# Editing a nanobody against a bacterial DUF7768 protein

The starting design was a 120-residue nanobody, modelled against a largely helical face of a bacterial DUF7768 domain-containing protein.

Target sequence: MKRIFVCSPFAGDIARNVKVAEALCRRVMRNGHAPFAPHLLYPTFTDDSVPEQRETGIACGLAYMECCDEVWAFTGNGISSGMRLELDRAGQLGKPILEIAEV

Starting nanobody: EVQLVESGGGLVQPGGSLTLSCAASGSISSRYSVAWYRQAPGKKRELVAEIFSSGVTIYMDSVKGRFTISRDNAKNSVYLQMNSLRAEDTAVYYCAAFTFTYHFEATEHWGQGTLVTVSS

Modelled complex:
Amino acid sequence: MKRIFVCSPFAGDIARNVKVAEALCRRVMRNGHAPFAPHLLYPTFTDDSVPEQRETGIACGLAYMECCDEVWAFTGNGISSGMRLELDRAGQLGKPILEIAEV
Amino acid sequence: EVQLVESGGGLVQPGGSLTLSCAASGSISSRYSVAWYRQAPGKKRELVAEIFSSGVTIYMDSVKGRFTISRDNAKNSVYLQMNSLRAEDTAVYYCAAFTFTYHFEATEHWGQGTLVTVSS
Repeated sequence: MKRIFVCSPFAGDIARNVKVAEALCRRVMRNGHAPFAPHLLYPTFTDDSVPEQRETGIACGLAYMECCDEVWAFTGNGISSGMRLELDRAGQLGKPILEIAEV
Repeated sequence: EVQLVESGGGLVQPGGSLTLSCAASGSISSRYSVAWYRQAPGKKRELVAEIFSSGVTIYMDSVKGRFTISRDNAKNSVYLQMNSLRAEDTAVYYCAAFTFTYHFEATEHWGQGTLVTVSS
């Protein structure tokens, strides 16, 4: 079972973005893998609208990216600032990136 | 600060090729992703391709296999090689650079654009 970092938008239309992230997590599970979606986790106990708390949440997710085998990125709605940090870090860590246009 | 200047736009026939260049006045190599966006008349500006400092590249689906984004850190420049051009590729193309870390807010730098016209 591979550990998959789920990379997709959160800020903006949060309700829609959460549903997309959940659908991507279900797709990871259907493929026999374990999803990790920090943007579904950290905002439950941090305030993503407060810059310092958002930065801490992103940093926590990036720390766990080191333990992931692959990154699956939903790029169908563009690339958000948080996704840019995650995609750049994935490249630095040499993690395979799977681009997903539709979920 | 960082200034971006696009060049290489022009008139080309369908099936032709163009290379766009984006020259930066400041270093863009270590903390910037650089993207090409385009805006056709009456349409929203859309991402075409992006290259990250790590070497990761992202492309919109309609240009995959036809366009290649690359960077030359020695020349502080980013290029978009556009092959097999189609009428729907007609737009003003913008170079953009994005800086961000989890310690700082992201900033954006935009060029003024270069027109690409694909027409018989």

All structures and binding outcomes here came from computer predictions, with nothing measured at the bench. Residues are numbered sequentially along each chain, without an antibody numbering scheme.

The nanobody sat around the target's Arg84, a helix residue. Binder Glu50 formed a salt bridge with it, Tyr37 added a hydrogen bond, and Phe52, Phe98 and Phe100 packed against it. CDR2 followed the same helix: Phe52 also met target Leu87 and Asp88, Ser53 hydrogen-bonded to Asp88, and Ser54 lay against Gly91 and Gln92.

Beside the helix, binder Leu47 and Ile58 covered target Ile79, binder Val56 rested on Ile97, and binder Lys64 paired with Glu99. In CDR3, Tyr102 reached target Ala59. This design was the first incumbent, meaning the best so far, from which each new design was made.

## F52D/I58F/Y59F

Predicted binding was weaker with F52D/I58F/Y59F. No reliable pose emerged, leaving only the old contacts as a guide. Binder Phe52 had lain against target Arg84, Leu87 and Asp88, so aspartate probably removed packing while bringing a negative charge near Asp88. The other edits, around target Ile79 and Glu99, may also have contributed.

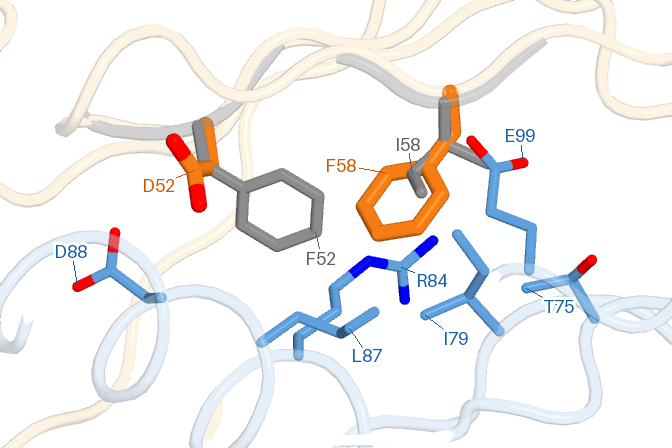
I58F and F52D are laid onto the earlier pose near target Ile79, Arg84, Asp88 and Glu99, with old side chains gray, new ones orange and target residues blue. Dashes in these pictures mark polar contacts in a single prediction; the text follows the consensus of the predictions, so the two can differ.

## S33G/Y102F/F104R

S33G/Y102F/F104R gave a predicted loss, and the nanobody's placement became uncertain. Binder Tyr102 had rested on target Ala59, while Ser33 and Phe104 had only grazed target Arg84 and Glu55, respectively. Such light contacts do not readily explain the result.

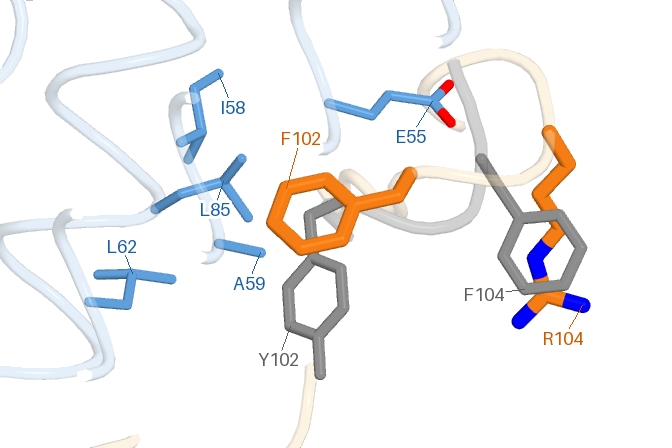
Y102F and F104R are shown with target Glu55, Ile58, Ala59, Leu62 and Leu85.

## F52K/S54Q/V56W

The CDR2 edits F52K/S54Q/V56W were predicted to be harmful, and the complex could not be modelled with confidence. Lysine put a positive charge where a ring had packed against target Arg84, plausibly causing repulsion. Glutamine and tryptophan may also have crowded the places where smaller side chains had met target Gly91, Gln92 and Ile97.

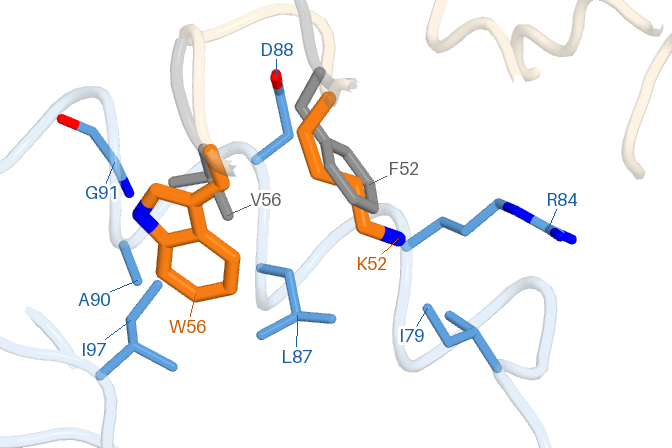
F52K and V56W are overlaid on the earlier pose beside target Arg84, Leu87, Asp88 and Ile97.

## R31I/T57I/A106E

With R31I/T57I/A106E, predicted binding was much stronger. Binder Ala106 had made no steady contact, whereas Glu106 packed against target Ser81 and formed a salt bridge with Arg84. Arginine can donate hydrogen bonds in several directions, so it can engage another carboxylate alongside binder Glu50. Elsewhere, binder Tyr32 settled onto target Leu85 and Asp88, and binder Leu47 reached Gly78.

Binder position 31 still had no steady contact, and position 57 still only brushed target Glu99. That makes A106E the likeliest contributor, although it was not tested alone. All three edits were carried forward in the new incumbent.

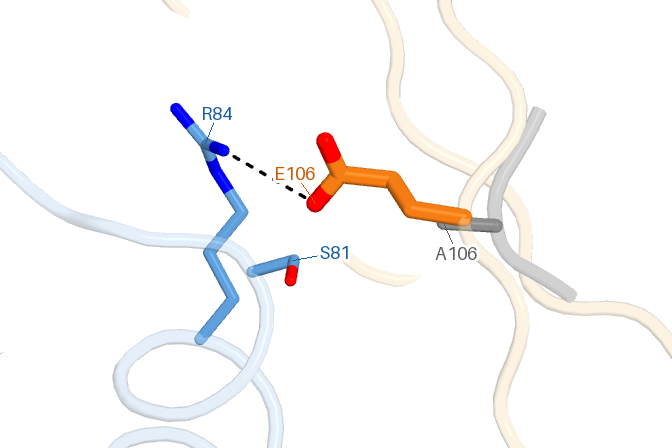
A106E is shown with target Ser81 and Arg84.

## F52E/F100V/E105W

F52E/F100V/E105W brought a large predicted loss and left no dependable pose. Binder Phe52 and Phe100 had both pressed against target Arg84, and between them covered the hydrophobic Ile79, Leu85 and Leu87. Losing both rings probably cost more than another acid near the arginine could repay. Binder Glu105 had only skimmed target Pro51 and Arg54.

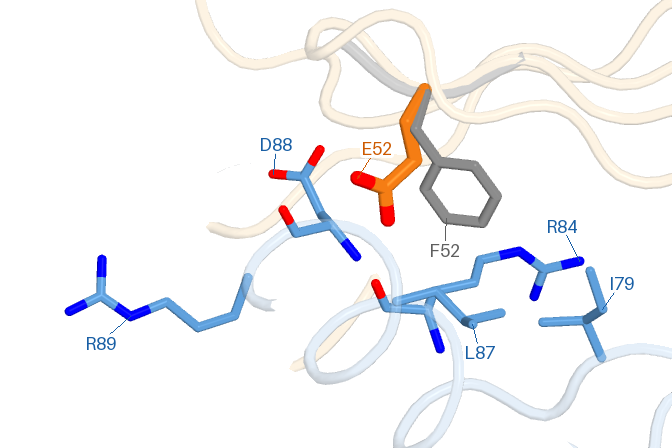
F52E is placed on the earlier pose among target Ile79, Arg84, Leu87 and Asp88.

## E50W/S53Y/H103V

Predicted binding was far weaker after E50W/S53Y/H103V. Each replaced binder residue had held a polar partner on the target: Glu50 paired with Arg84, Ser53 hydrogen-bonded to Asp88, and His103 to Glu55. The new arrangement was unresolved, but tryptophan cannot form a salt bridge and valine's side chain cannot hydrogen-bond, so lost polar contacts are a reasonable explanation.

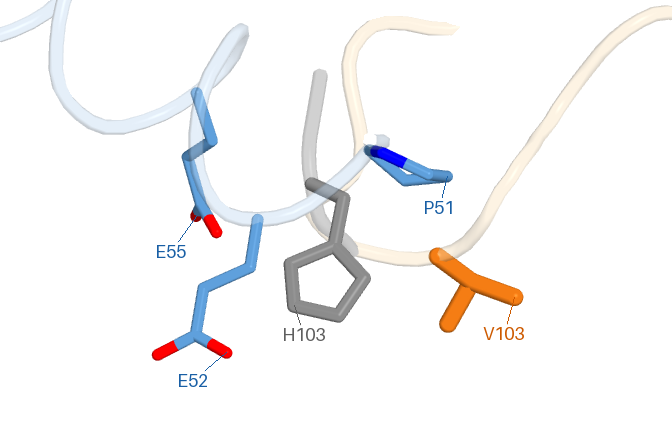
H103V is superimposed on the earlier pose next to target Pro51, Glu52 and Glu55.

## S53H/V56W/F98E

S53H/V56W/F98E was predicted to be very harmful, with no convincing placement on the target. Binder Ser53 and Val56 had fitted against target Asp88 and Ile97, where bulky rings may not have found room. F98E offered target Arg84 an opposite charge, but took away a ring that had packed against it.

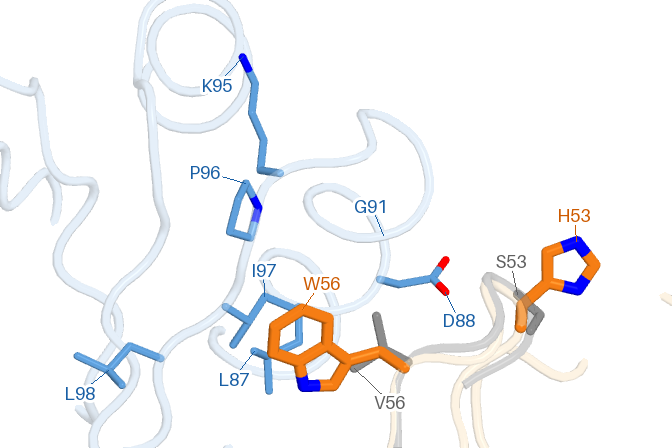
V56W and S53H are laid onto the earlier pose near target Leu87, Asp88, Gly91 and Ile97.

## Y32W/F52L/F104W

A large predicted loss followed Y32W/F52L/F104W, although most contacts survived. Binder Trp32 still lay on target Leu85 and Asp88, and Trp104 kept its predecessor's partners while adding target Leu62. The smaller Leu52 no longer reached target Ile79, and binder Met60 left target Thr75.

With CDR2 even gaining contacts elsewhere, these changes hardly account for the size of the loss. Touching the same residues need not mean fitting them equally well.

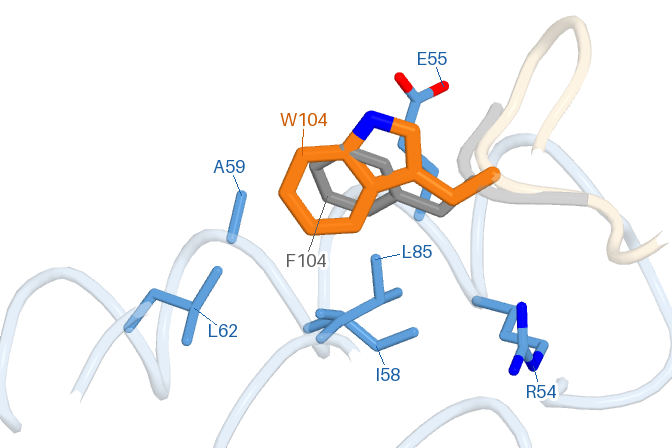
F104W is shown with target Arg54, Glu55, Ile58, Leu62 and Leu85.

## F98H/F100S/F104Y

F98H/F100S/F104Y made predicted binding much weaker. Binder Phe100 had covered target Ser81, Arg84 and Leu85, but Ser100 held no steady contact. His98 stayed against target Arg84, while Tyr104 spread onto target Ala59 and Leu62 and lost the backbone hydrogen bond to Arg54. The missing ring at position 100 is a plausible cause, though all three edits made the binder's surface more polar.

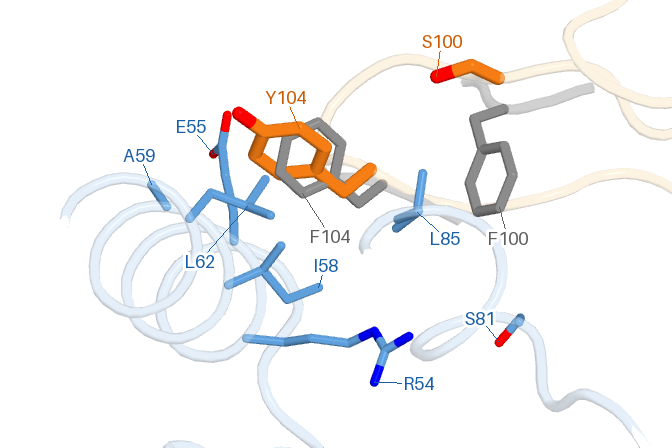
F104Y and F100S appear beside target Arg54, Ile58, Leu62, Ser81 and Leu85.

## Y32E/S33W/F104K

The design with Y32E/S33W/F104K suffered a large predicted loss and had no well-defined pose. Binder Tyr32 had packed against target Leu85 and Asp88, and Phe104 against target Glu55, Ile58 and Leu85. Charged replacements probably suited the hydrophobic parts of that surface poorly, and Glu32 risked repelling Asp88. Trp33 also added bulk near target Arg84.

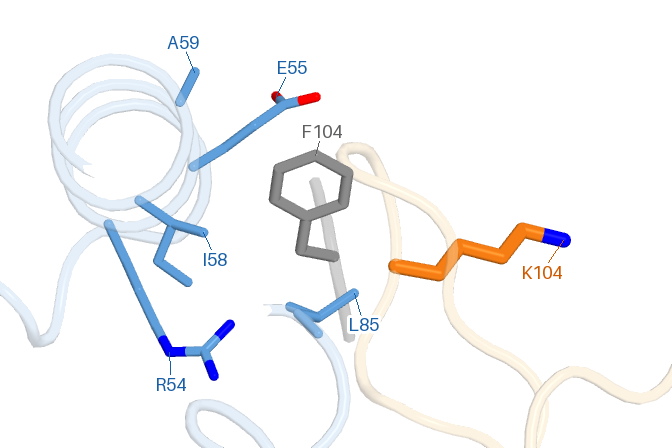
F104K is overlaid on the earlier pose with target Arg54, Glu55, Ile58, Ala59 and Leu85.

## Y32S/T101D/Y102P

Y32S/T101D/Y102P was predicted to be helpful. Binder Ser32 traded the tyrosine's packing for a hydrogen bond to target Asp88. Neither Thr101 nor Tyr102 had held a steady contact in the incumbent; Asp101 made none either, and Pro102 only grazed target Glu55.

Nearby, binder Glu105 gained a salt bridge with target Arg54, while His103 drew away from target Pro51 and Glu52. Proline restricts the backbone and may have favored a useful CDR3 shape, but the edits' effects cannot be separated. This design became the incumbent, adding its three edits to R31I/T57I/A106E.

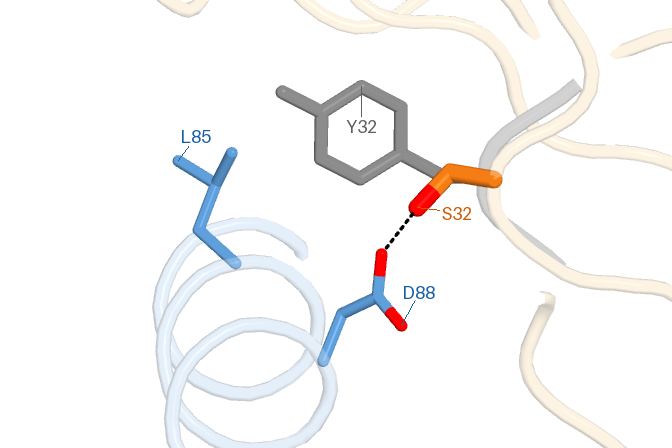
Y32S is shown with target Leu85 and Asp88.

## S32A/F52K/S54H

Against the new incumbent, S32A/F52K/S54H gave far weaker predicted binding and no trustworthy pose. Binder Ser32 and Ser54 had both hydrogen-bonded to target Asp88, and both hydroxyls were now gone. Lysine again replaced the Phe52 ring beside target Arg84, so the design probably combined lost hydrogen bonds, lost packing and charge repulsion along one helix.

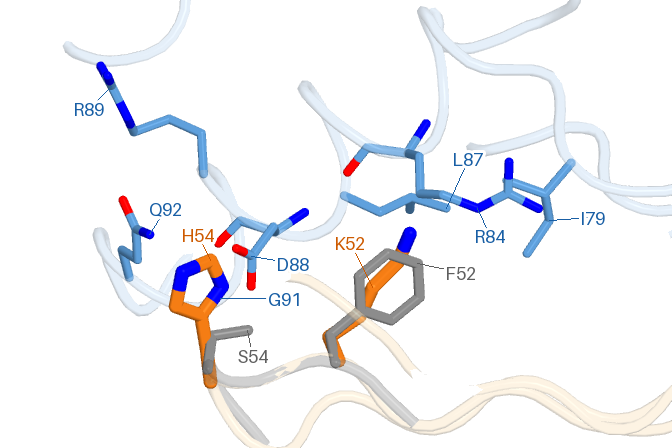
F52K and S54H are placed on the earlier pose near target Arg84, Leu87, Asp88, Gly91 and Gln92.

## S33E/I58E/F104D

The acidic edits S33E/I58E/F104D produced a large predicted loss, leaving the binding geometry uncertain. Binder Ile58 had packed against target Thr75, Ile79 and Glu99, and Phe104 against target Glu55, Ile58, Ala59, Leu62 and Leu85. Both patches combine hydrophobic surface with a glutamate, so an acid would be expected to pack poorly and meet a like charge.

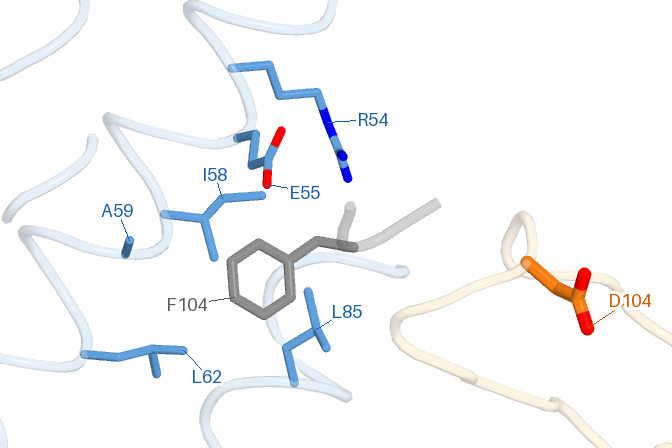
F104D is superimposed on the earlier pose among target Glu55, Ile58, Ala59, Leu62 and Leu85.

## S53K/F100I/F104Q

S53K/F100I/F104Q was predicted to be strongly harmful, and contacts thinned at every edited site. Despite its complementary charge, binder Lys53 only brushed target Asp88, where serine had made a hydrogen bond. Ile100 kept target Leu85 but lost Ser81 and Arg84, and Gln104 retained only target Glu55. Binder Ser32 also lost its bond to Asp88. The pattern suggests that the two phenylalanines covered surface their replacements could not reach.

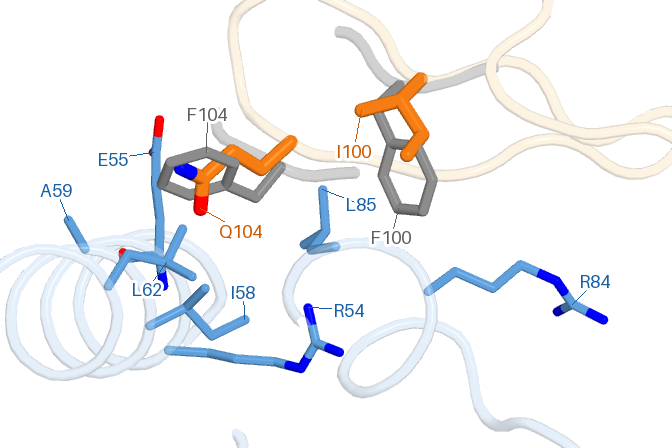
F104Q and F100I appear with target Glu55, Ile58, Leu62, Arg84 and Leu85.

## Y59G/F98I/E106D

Predicted binding became much weaker with Y59G/F98I/E106D, a result the edited residues' contacts do not explain. Binder Ile98 still met target Arg84, Asp106 kept the salt bridge to it, and Gly59 gained a backbone hydrogen bond to target Glu99.

Elsewhere, some packing was gained, but binder Ser32, Leu47 and Glu50 lost their respective contacts with target Asp88, Gly78 and Ile79. Shorter side chains may have held Arg84 at the price of shifting the wider interface.

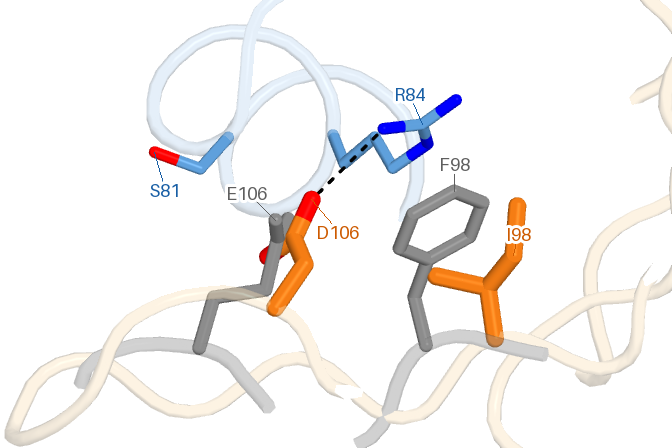
E106D and F98I are shown beside target Ser81 and Arg84.

## S32E/E50Y/F100Y

S32E/E50Y/F100Y led to a large predicted loss, and no clear binding mode emerged. The binder gave up Glu50's salt bridge with target Arg84 and acquired an acid where Ser32 had bonded to target Asp88. Both changes probably worsened the charge match, so the effect of the added hydroxyl at position 100 remains unknown.

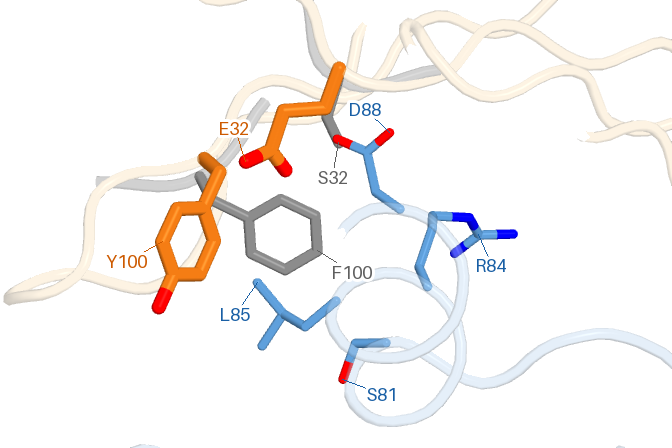
F100Y and S32E are laid onto the earlier pose near target Ser81, Arg84, Leu85 and Asp88.

## I58N/F98W/F104L

I58N/F98W/F104L was predicted to be very harmful, and the nanobody could not be placed reliably. Asparagine brought a polar group to the binder position that had covered target Ile79. Tryptophan may have crowded target Arg84, while leucine may have been too small for the broad patch under binder Phe104.

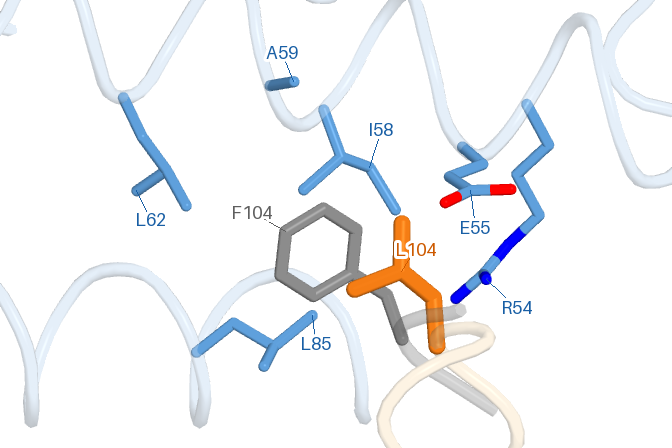
F104L is overlaid on the earlier pose with target Glu55, Ile58, Ala59, Leu62 and Leu85.

## S32A/F98T/E106D

With S32A/F98T/E106D, predicted binding was far weaker and the pose doubtful. Alanine removed the hydroxyl from a binder residue that had bonded to target Asp88, while the other edits shortened two partners of target Arg84. The similar result for Y59G/F98I/E106D suggests that reach matters around the arginine, though neither design separated position 98 from 106.

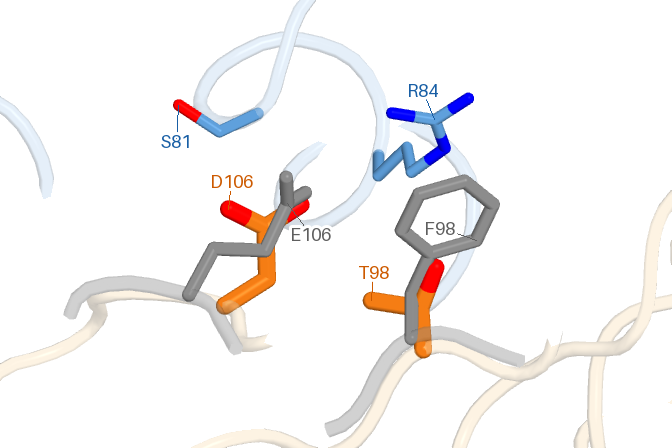
E106D and F98T appear with target Ser81 and Arg84.

## I58D/P102V/H103L

I58D/P102V/H103L resulted in a large predicted loss. Binder Asp58 still touched target Ile79, but lost Thr75 and sat close to the like-charged Glu99. Leu103 stayed against target Glu55 without histidine's hydrogen bond, and Val102 remained a marginal contact. Repulsion and the missing bond probably both contributed, along with lost packing by binder Leu47, Glu50 and Met60 on the target loop from Thr75 to Ile79.

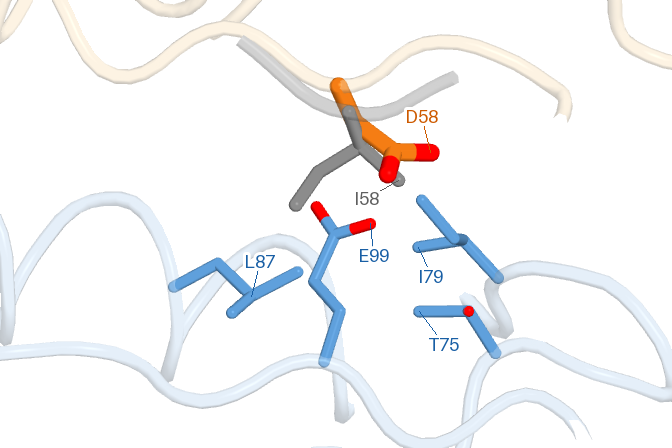
I58D is shown with target Thr75, Ile79, Leu87 and Glu99.

## The final design: R31I/Y32S/T57I/T101D/Y102P/A106E

The best design overall combined R31I/T57I/A106E with Y32S/T101D/Y102P. Its predicted binding was much stronger than the starting design's, and its interface was modelled with confidence.

Final nanobody: EVQLVESGGGLVQPGGSLTLSCAASGSISSISSVAWYRQAPGKKRELVAEIFSSGVIIYMDSVKGRFTISRDNAKNSVYLQMNSLRAEDTAVYYCAAFTFDPHFEETEHWGQGTLVTVSS

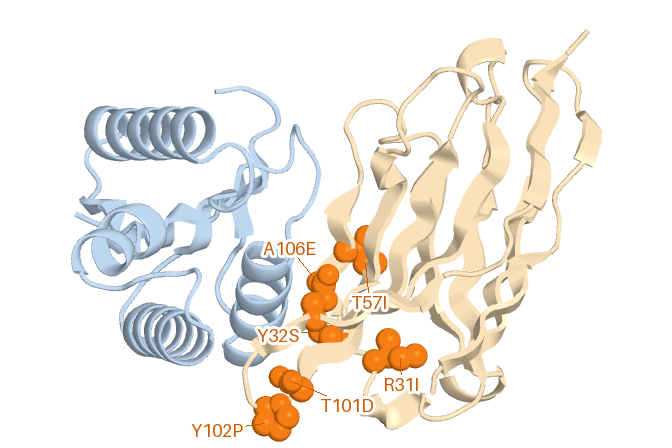
The whole final complex is shown with the target pale blue, the binder pale orange and the side chains that differ from the start as orange spheres.

## What this target wants from a binder

Because edits always came in groups, preferences at single positions are inferences. Above all, the predictions favor surrounding target Arg84 with acids and aromatic rings: glutamates at binder positions 50 and 106, phenylalanines at 52, 98 and 100, and a hydrogen bond from Tyr37. One helical turn away, they favor small hydrogen-bond donors around target Asp88, supplied by binder Ser32, Ser53 and Ser54.

On one flank, the favored design laid binder Phe104 across target Ile58, Ala59, Leu62 and Leu85, with His103 bonding to target Glu55 and Glu105 pairing with target Arg54. On the other, the aliphatic binder residues Leu47, Val56 and Ile58 covered target Ile79 and Ile97, while Lys64 paired with target Glu99.

The predictions argue against charges at binder packing positions 52, 58 and 104, acids beside target Asp88 or Glu99, and bulky residues at binder positions 53, 54 and 56. Even designs with conservative replacements of the interface phenylalanines fared poorly, so the safest reading is to preserve their shape as well as their hydrophobic character.